The target is a bacterial cupin type-2 domain-containing protein.

Target sequence: MSDSNWKVFVVDALRSQLDGAPVEYQEFLKVLALSCGIYHLAAGSTDMQSPHDEDEVYHVLSGRARMRLGDEERDVTPGTLLYVGATTDHSFFEIEEDMTLLVFFTGTAG

Starting nanobody, numbered sequentially along the chain: QVQLVESGGGLVQPGRSLRLSCAASGYTFSIVLGAWYRQAPGKQRELVASIFRGGATYYADSVKGRFTISRDNGKNTVYLQMNSLKPEDTAVYYCNVNSKGYWGQGTQVTVSS

A model of the two together, with the target as the first chain:
């Protein structure tokens, strides 16, 4: 199939492609300016992240946890959207229910 | 175009070690997840090990304590150190970074006396 300028994704189909590992990430779209993935964090797991060069947006689809954002903390629940600027420390913690999220990264222009 | 190139496989005797390498070229975003899968003849491809950008690792029960996944934070490279190899580890090994949408040719590991 030739590459097209548009694609359609269904979240339930994306969820079904996960292996069931306690912590898992699957990129489902990559273009020059944007990378998109689905992220899974089982209850009780540890989300260890490092600062990175991309701005990112999280969209919480299911689950319940807290999120550390720089020096602050927030409760996160389904429907939460989070913008995190490049190089900002962030992580999910106190994951009480299995979390599934969409993650969107900007391109690294250099 | 993303290309994955696995290397380091070979024919070895039981109890020996191999180190697999995976180079991902054409990938310009941060690697969130690096992983190794394997597929033996007549079997489904299975997850062997994975590593997240923060260092958390996960292993299949069949390889815990024998295999170690690692990554080069400054490069798009993922490694699998395989110690104490068994005939059951015989398979084609595939690496993966972030997406199951692209696979390399894999590297054959054969453990036989």
């Amino acid at each position: 199939m030739s590459d097209s300028n548009w694609k359609v994704f269904v979240v339930d189909a994306l969820r079904s492609q996960l292996d069931g590992a306690p912590v898992e990430y699957q990129e489902f779209l990559k273009v020059l300016a944007l990378s998109c993935g689905i992220y899974h964090l089982a209850a009780g797991s540890t989300d260890m992240q490092s600062p990175h060069d991309e701005d990112e947006v999280y969209h919480v689809l299911s689950g319940r946890a807290r999120m550390r954002l720089g020096d602050e903390e927030r409760d996160v629940t389904p429907g939460t959207l989070l913008y995190v600027g490049a190089t900002t420390d962030h992580s999910f913690f106190e994951i009480e229910e299995d979390m599934t999220l969409l993650v969107f990264f900007t391109g690294t222009a250099g | 175009q993303v290309q994955l190139v696995e290397s380091g496989g070979g024919l070895v005797q039981p109890g020996r070690s191999l180190r697999l390498s995976c180079a991902a070229s054409g990938y310009t975003f941060s690697i969130v997840l690096g992983a190794w899968y394997r597929q033996a003849p007549g079997k489904q491809r299975e997850l062997v090990a994975s590593i997240f950008r923060g260092g958390a690792t996960y292993y299949a029960d069949s390889v815990k304590g024998r295999f170690t996944i690692s990554r080069d934070n400054g490069k798009n490279t993922v490694y699998l150190q395989m110690n104490s190899l068994k005939p059951e580890d015989t398979a084609v090994y595939y690496c993966n970074v972030n997406s199951k949408g692209y696979w390399g040719q894999g590297t054959q590991v054969t453990v036989s006396s």

All structures and binding outcomes here are predictions, with no measured affinities behind them.

## Mutant 1

F29→Y + R53→K + N98→L was predicted to bind worse than the parent sequence. Originally, F29 in CDR1 lay against target K30, L34 and S35, R53 in CDR2 formed a salt bridge with target E56, and N98 in CDR3 paired backbones with target E27. The mutant could not be placed reliably, leaving the cause unresolved.

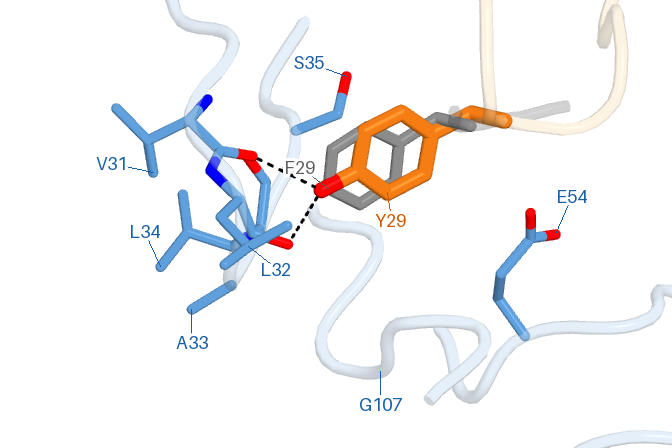
F29→Y near target L34, S35 and G107, with the old side chain gray, the new one orange and target residues blue. Dashes in these pictures mark polar contacts in a single prediction; only those that persist from model to model count as bonds in the text.

## Mutant 2

With F29→R, predicted binding was essentially unchanged. Arginine gave up the ring's packing but hydrogen-bonded to the backbone of target A109, suggesting that an aromatic residue was dispensable here. The parent sequence was kept.

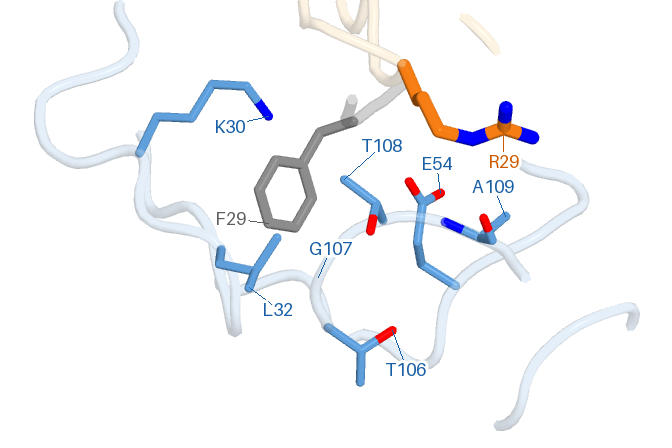
F29→R near target K30, G107 and A109.

## Mutant 3

T57→N in CDR2 was favored by the calculation. Threonine had made no lasting contact, whereas asparagine rested against target V23 and hydrogen-bonded to target Y39. Its longer polar side chain probably supplied the necessary reach, outweighing the loss of hydrogen bonds between binder S30 and target E54. This became the parent sequence.

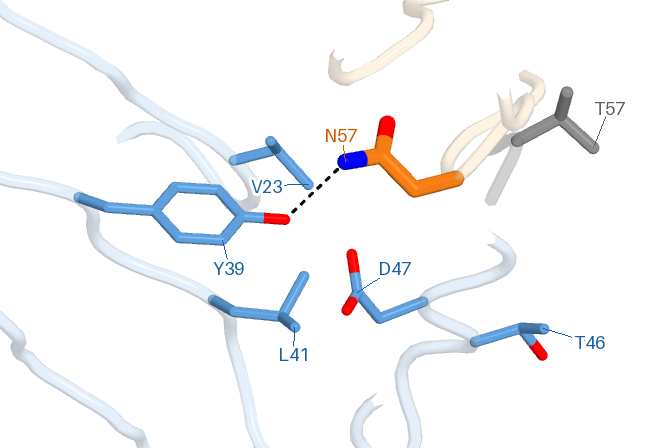
T57→N near target V23 and Y39, with the old binder laid onto the new pose.

## Mutant 4

Predicted binding was weaker for F29→D + N57→S + N98→R. Serine may have been too short to reach target Y39, and the other replacements put charges where the binder had packed against target L34 and Y25. Without a dependable pose, these remained possibilities.

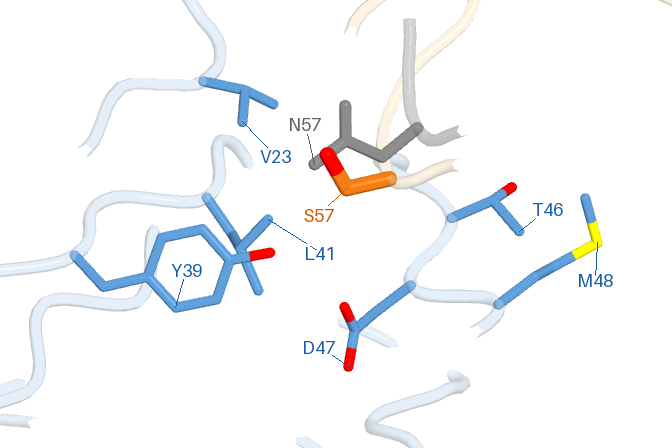
N57→S near target V23 and Y39.

## Mutant 5

R53→K made no appreciable difference to predicted binding and was not retained. Like arginine, lysine lay along target H52 and F105 and paired with target E56. It lost the salt bridge to target E54 but hydrogen-bonded to target Y58 and H90. Either long, positive side chain seemed to suit this acidic pocket.

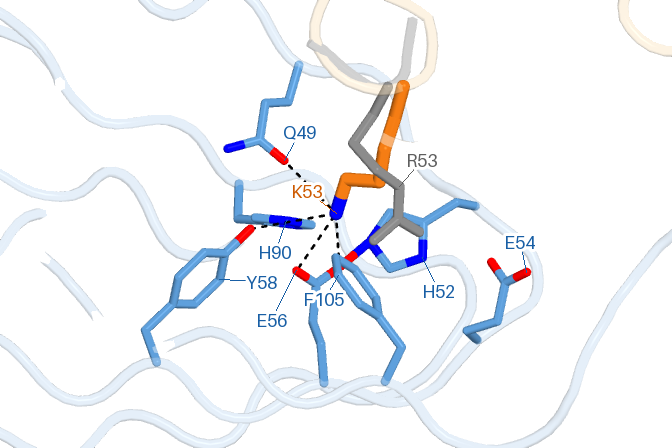
R53→K among target H52, E54, E56 and F105.

## Mutant 6

G54→T + N57→G was strongly disfavored by the calculation, and no trustworthy pose emerged. Binder G54 had grazed target M48, S50 and H52, where threonine might crowd the loop or restrict its backbone. Glycine at 57 removed the side chain that bonded to target Y39. Either replacement could have contributed.

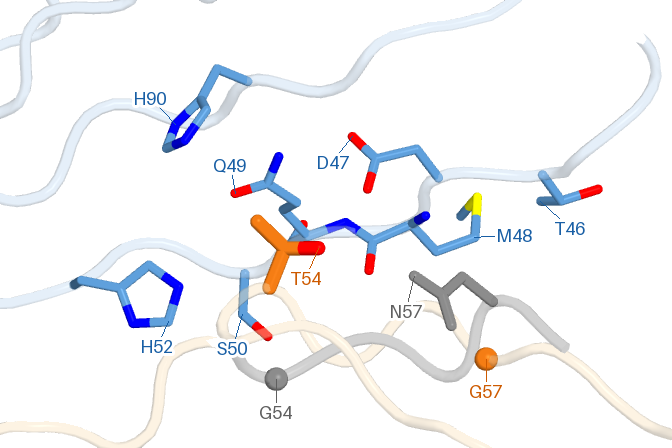
G54→T + N57→G near target M48, S50 and H52, with the mutant laid onto the earlier pose.

## Mutant 7

V32→I + K100→G weakened predicted binding. In CDR1, isoleucine kept valine's contacts with target Y25 and F105. In CDR3, glycine lost lysine's hydrogen bond to the backbone of target Q17 and only brushed Q26, making it the likelier cause.

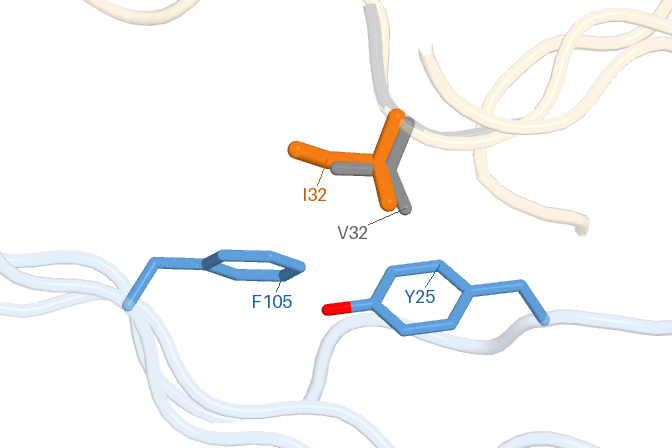
V32→I beside target Y25 and F105.

## Mutant 8

L33→F in CDR1 was predicted to bind better. Both side chains packed against target V23, E24 and Y25, but the broad ring plausibly covered this strand more fully. Binder R53 also gained a backbone hydrogen bond with target S50. F33 joined the parent sequence.

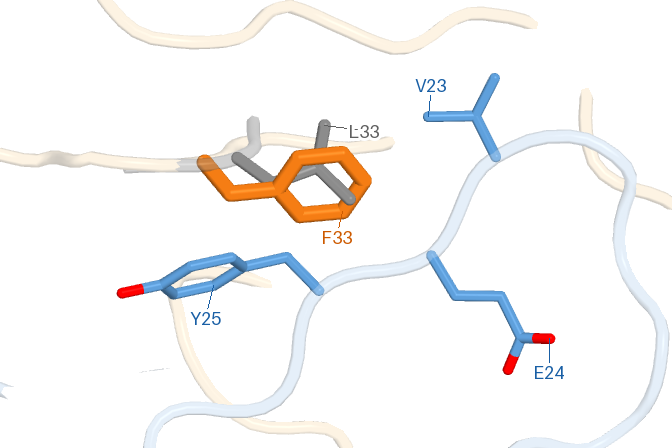
L33→F against target V23, E24 and Y25.

## Mutant 9

The calculation disfavored F29→I + S30→P + R53→E. Glutamate at 53 lost the salt bridge to target E54 and brought a negative charge close to target E56, a likely source of repulsion. In CDR1, isoleucine made less contact than phenylalanine, and proline, like serine, hardly met the target. Their separate effects were unknown.

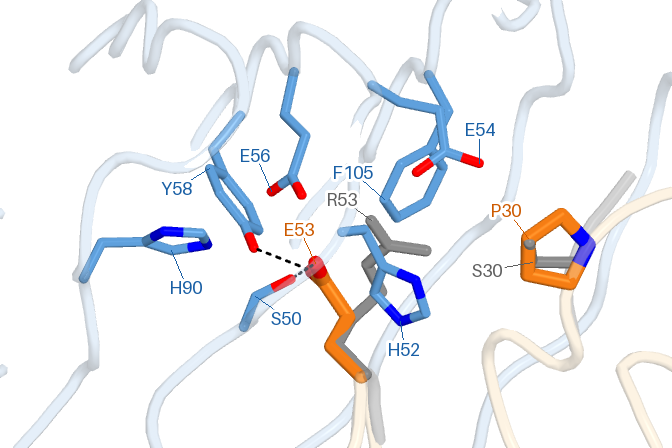
R53→E and S30→P near target H52, E54 and E56.

## Mutant 10

F29→G + F52→L + K100→P was predicted to bind worse. Glycine shed most of the packing at 29. Leucine in CDR2 still met target Y25 and Y39 but no longer reached Q49 or F105. Proline lost lysine's salt bridges to target D19 and E24 and, lacking a backbone NH, could not donate a hydrogen bond. No single loss could be blamed.

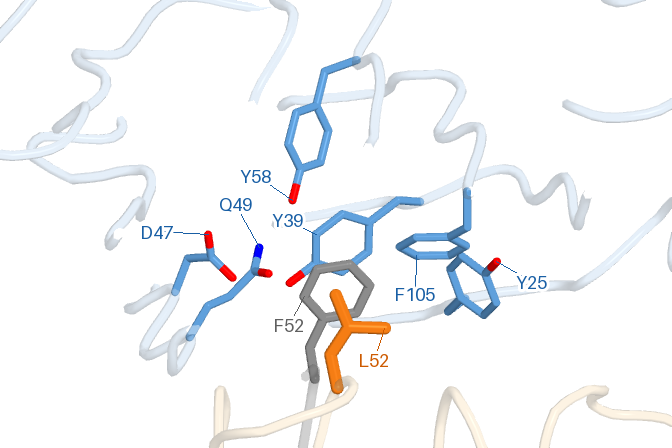
F52→L near target Y25, Y39, Q49 and F105.

## Mutant 11

For F29→Y alone, predicted binding was about the same, so the parent sequence stayed. Tyrosine kept contact with target K30 and traded packing on V31, L32 and G107 for a hydrogen bond to E27. Position 29 again appeared tolerant.

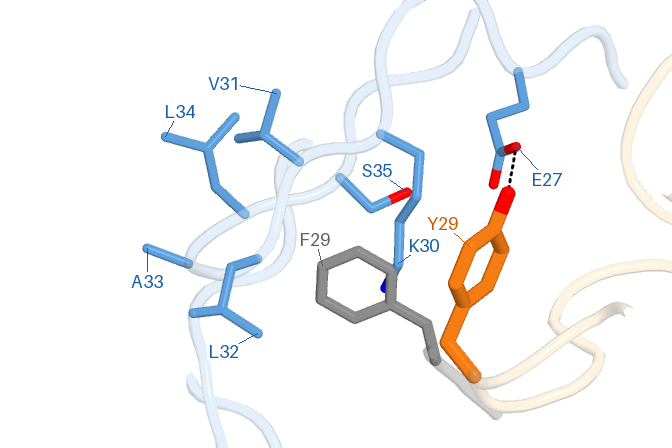
F29→Y near target E27 and K30.

## Mutant 12

Predicted binding was stronger with F29→G + F52→Y + G101→R, and all three were carried forward. Tyrosine at 52 preserved the ring's contacts with target Y25, Y39 and Q49, while its hydroxyl added a hydrogen bond to target Y58. That was the most plausible gain, although it was not isolated. G29 only skimmed target K30, and R101 in CDR3 made a slight new contact with target Q26.

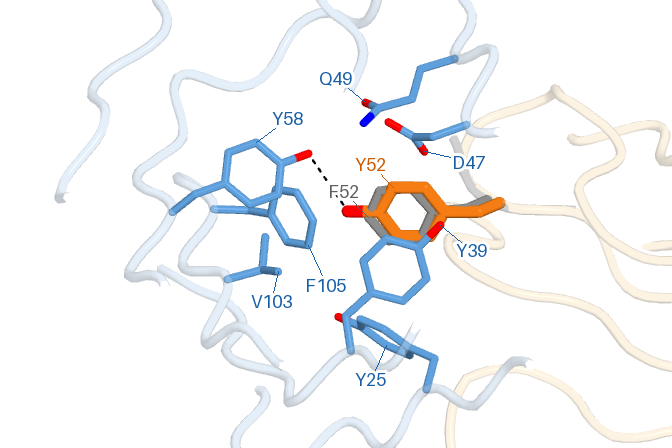
F52→Y among target Y25, Y39, Q49 and Y58.

## Mutant 13

S30→L + K100→L was predicted to bind much worse. Leucine at 30 packed against target E54, which serine had scarcely reached. Leucine at 100, however, lost the salt bridges to target D19 and E24 and the backbone hydrogen bond to Q26. An uncharged side chain probably had little to offer that acidic patch.

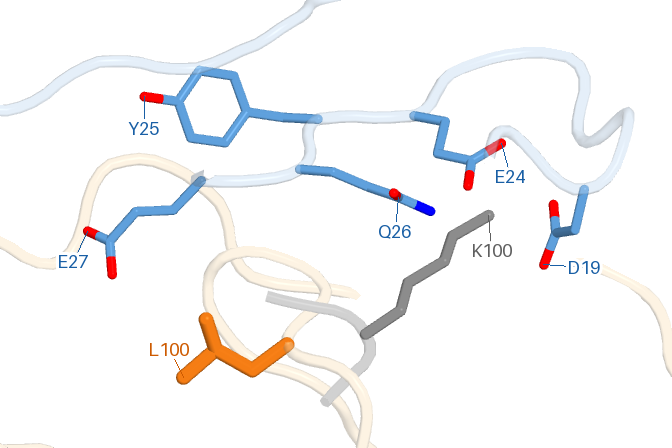
K100→L near target D19, E24 and Q26.

## Mutant 14

S30→L + V32→I + K100→L also gave weaker predicted binding than the parent sequence. L100 again found no stable partner, L30 only grazed target E54, and I32 kept valine's contacts with target Y25 and F105. The contacts did not explain why the drop was smaller than for mutant 13.

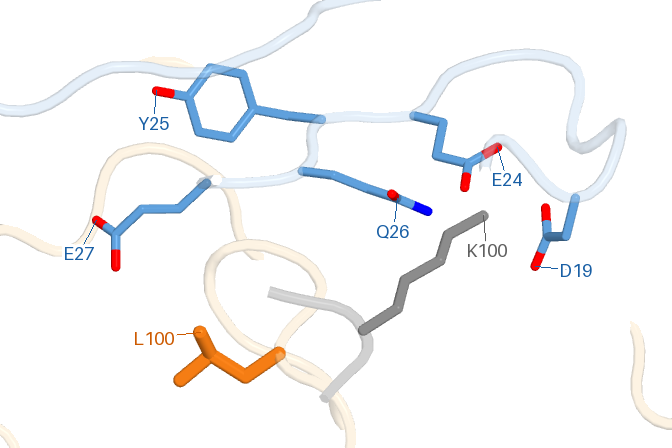
K100→L beside target D19, E24 and Q26.

## Mutant 15

The calculation favored S30→L + I31→F, which became the parent sequence. Where serine had made little contact, leucine settled against target S35, E54 and F105, presumably burying more surface. Neither residue at CDR1 position 31 touched the target consistently, though an indirect effect on the loop was possible. With K100 present, L30 was compatible with a gain, pointing to K100→L as the liability in the preceding two mutants.

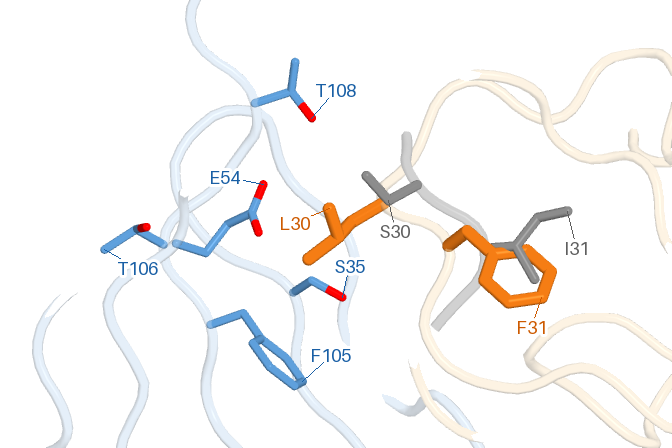
S30→L + I31→F near target S35, E54 and F105.

## Mutant 16

Y27→N + G55→H + Y58→L left predicted binding roughly level and was not adopted. Asparagine in CDR1 lost tyrosine's packing and its hydrogen bond to target E27, making a backbone hydrogen bond to target K30 instead. In CDR2, histidine packed against target M48 and Q49 and bonded to S50, while leucine kept tyrosine's contacts with target P22 and V23. Gains and losses may have cancelled.

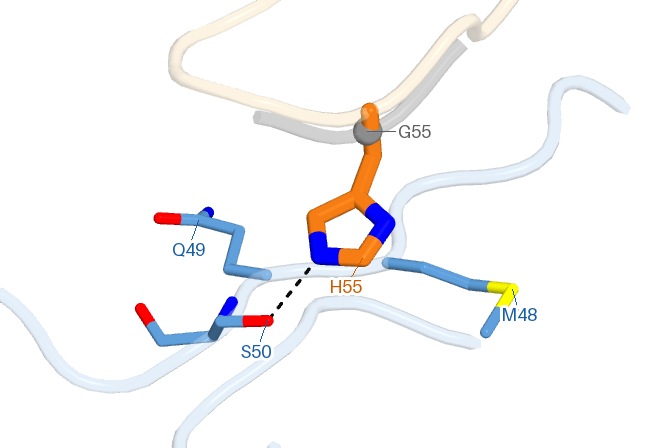
G55→H beside target M48, Q49 and S50.

## Mutant 17

Predicted binding was far weaker for Y27→F + L30→A + R53→E. The replacements removed the hydroxyl that could bond to target E27, shortened the side chain lying against target F105, and reversed the charge paired with target E54. Charge repulsion would fit mutant 9 as well, but the pose was too uncertain to check.

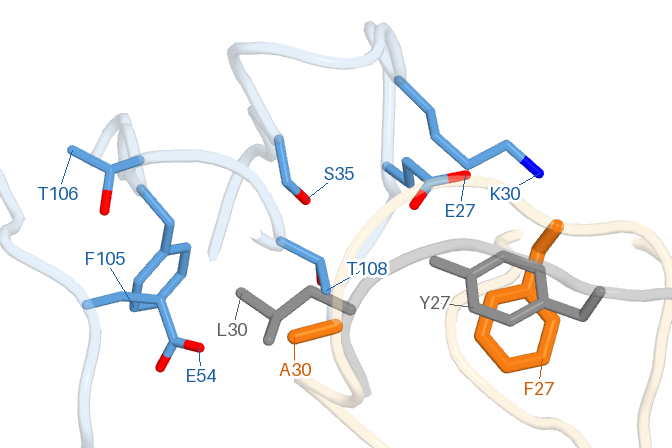
L30→A and Y27→F near target E27, S35 and F105, with the mutant laid onto the earlier pose.

## What this target wants

Mutant 15 was the best design overall, with a confidently modelled interface and far stronger predicted binding than the start. It carried F29→G + S30→L + I31→F + L33→F + F52→Y + T57→N + G101→R.

Final sequence: QVQLVESGGGLVQPGRSLRLSCAASGYTGLFVFGAWYRQAPGKQRELVASIYRGGANYYADSVKGRFTISRDNGKNTVYLQMNSLKPEDTAVYYCNVNSKRYWGQGTQVTVSS

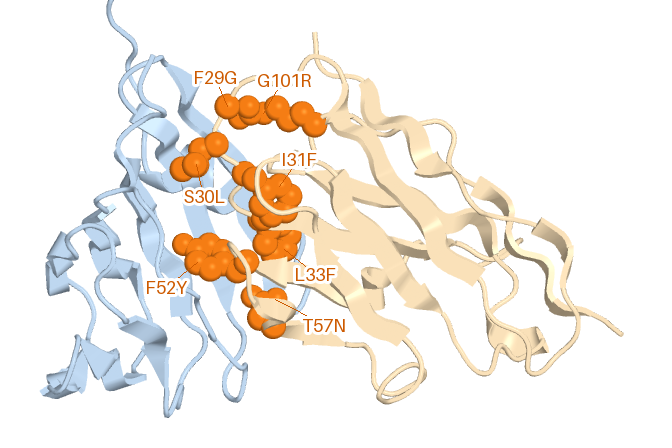
The final complex, with the target pale blue, the binder pale orange and side chains that differ from the start as orange spheres.

The predictions favored nonpolar and aromatic cover over the target surface around V23, Y25 and F105, supplied by binder L30, V32, F33 and Y52. They also favored polar groups able to reach the target's tyrosines: binder N57 for target Y39, and the hydroxyl of binder Y52 for target Y58. CDR3 residues 98 to 101 completed the modelled interface with hydrogen bonds to target Q26 and E27.

Positive side chains were preferred at two acidic sites: arginine or lysine at binder position 53, near target E54 and E56, and lysine at 100, near target D19 and E24. Position 29 tolerated varied chemistry. The calculation argued against glutamate at 53, an uncharged residue at 100 and a shorter side chain at 57, although each was tested only alongside other replacements.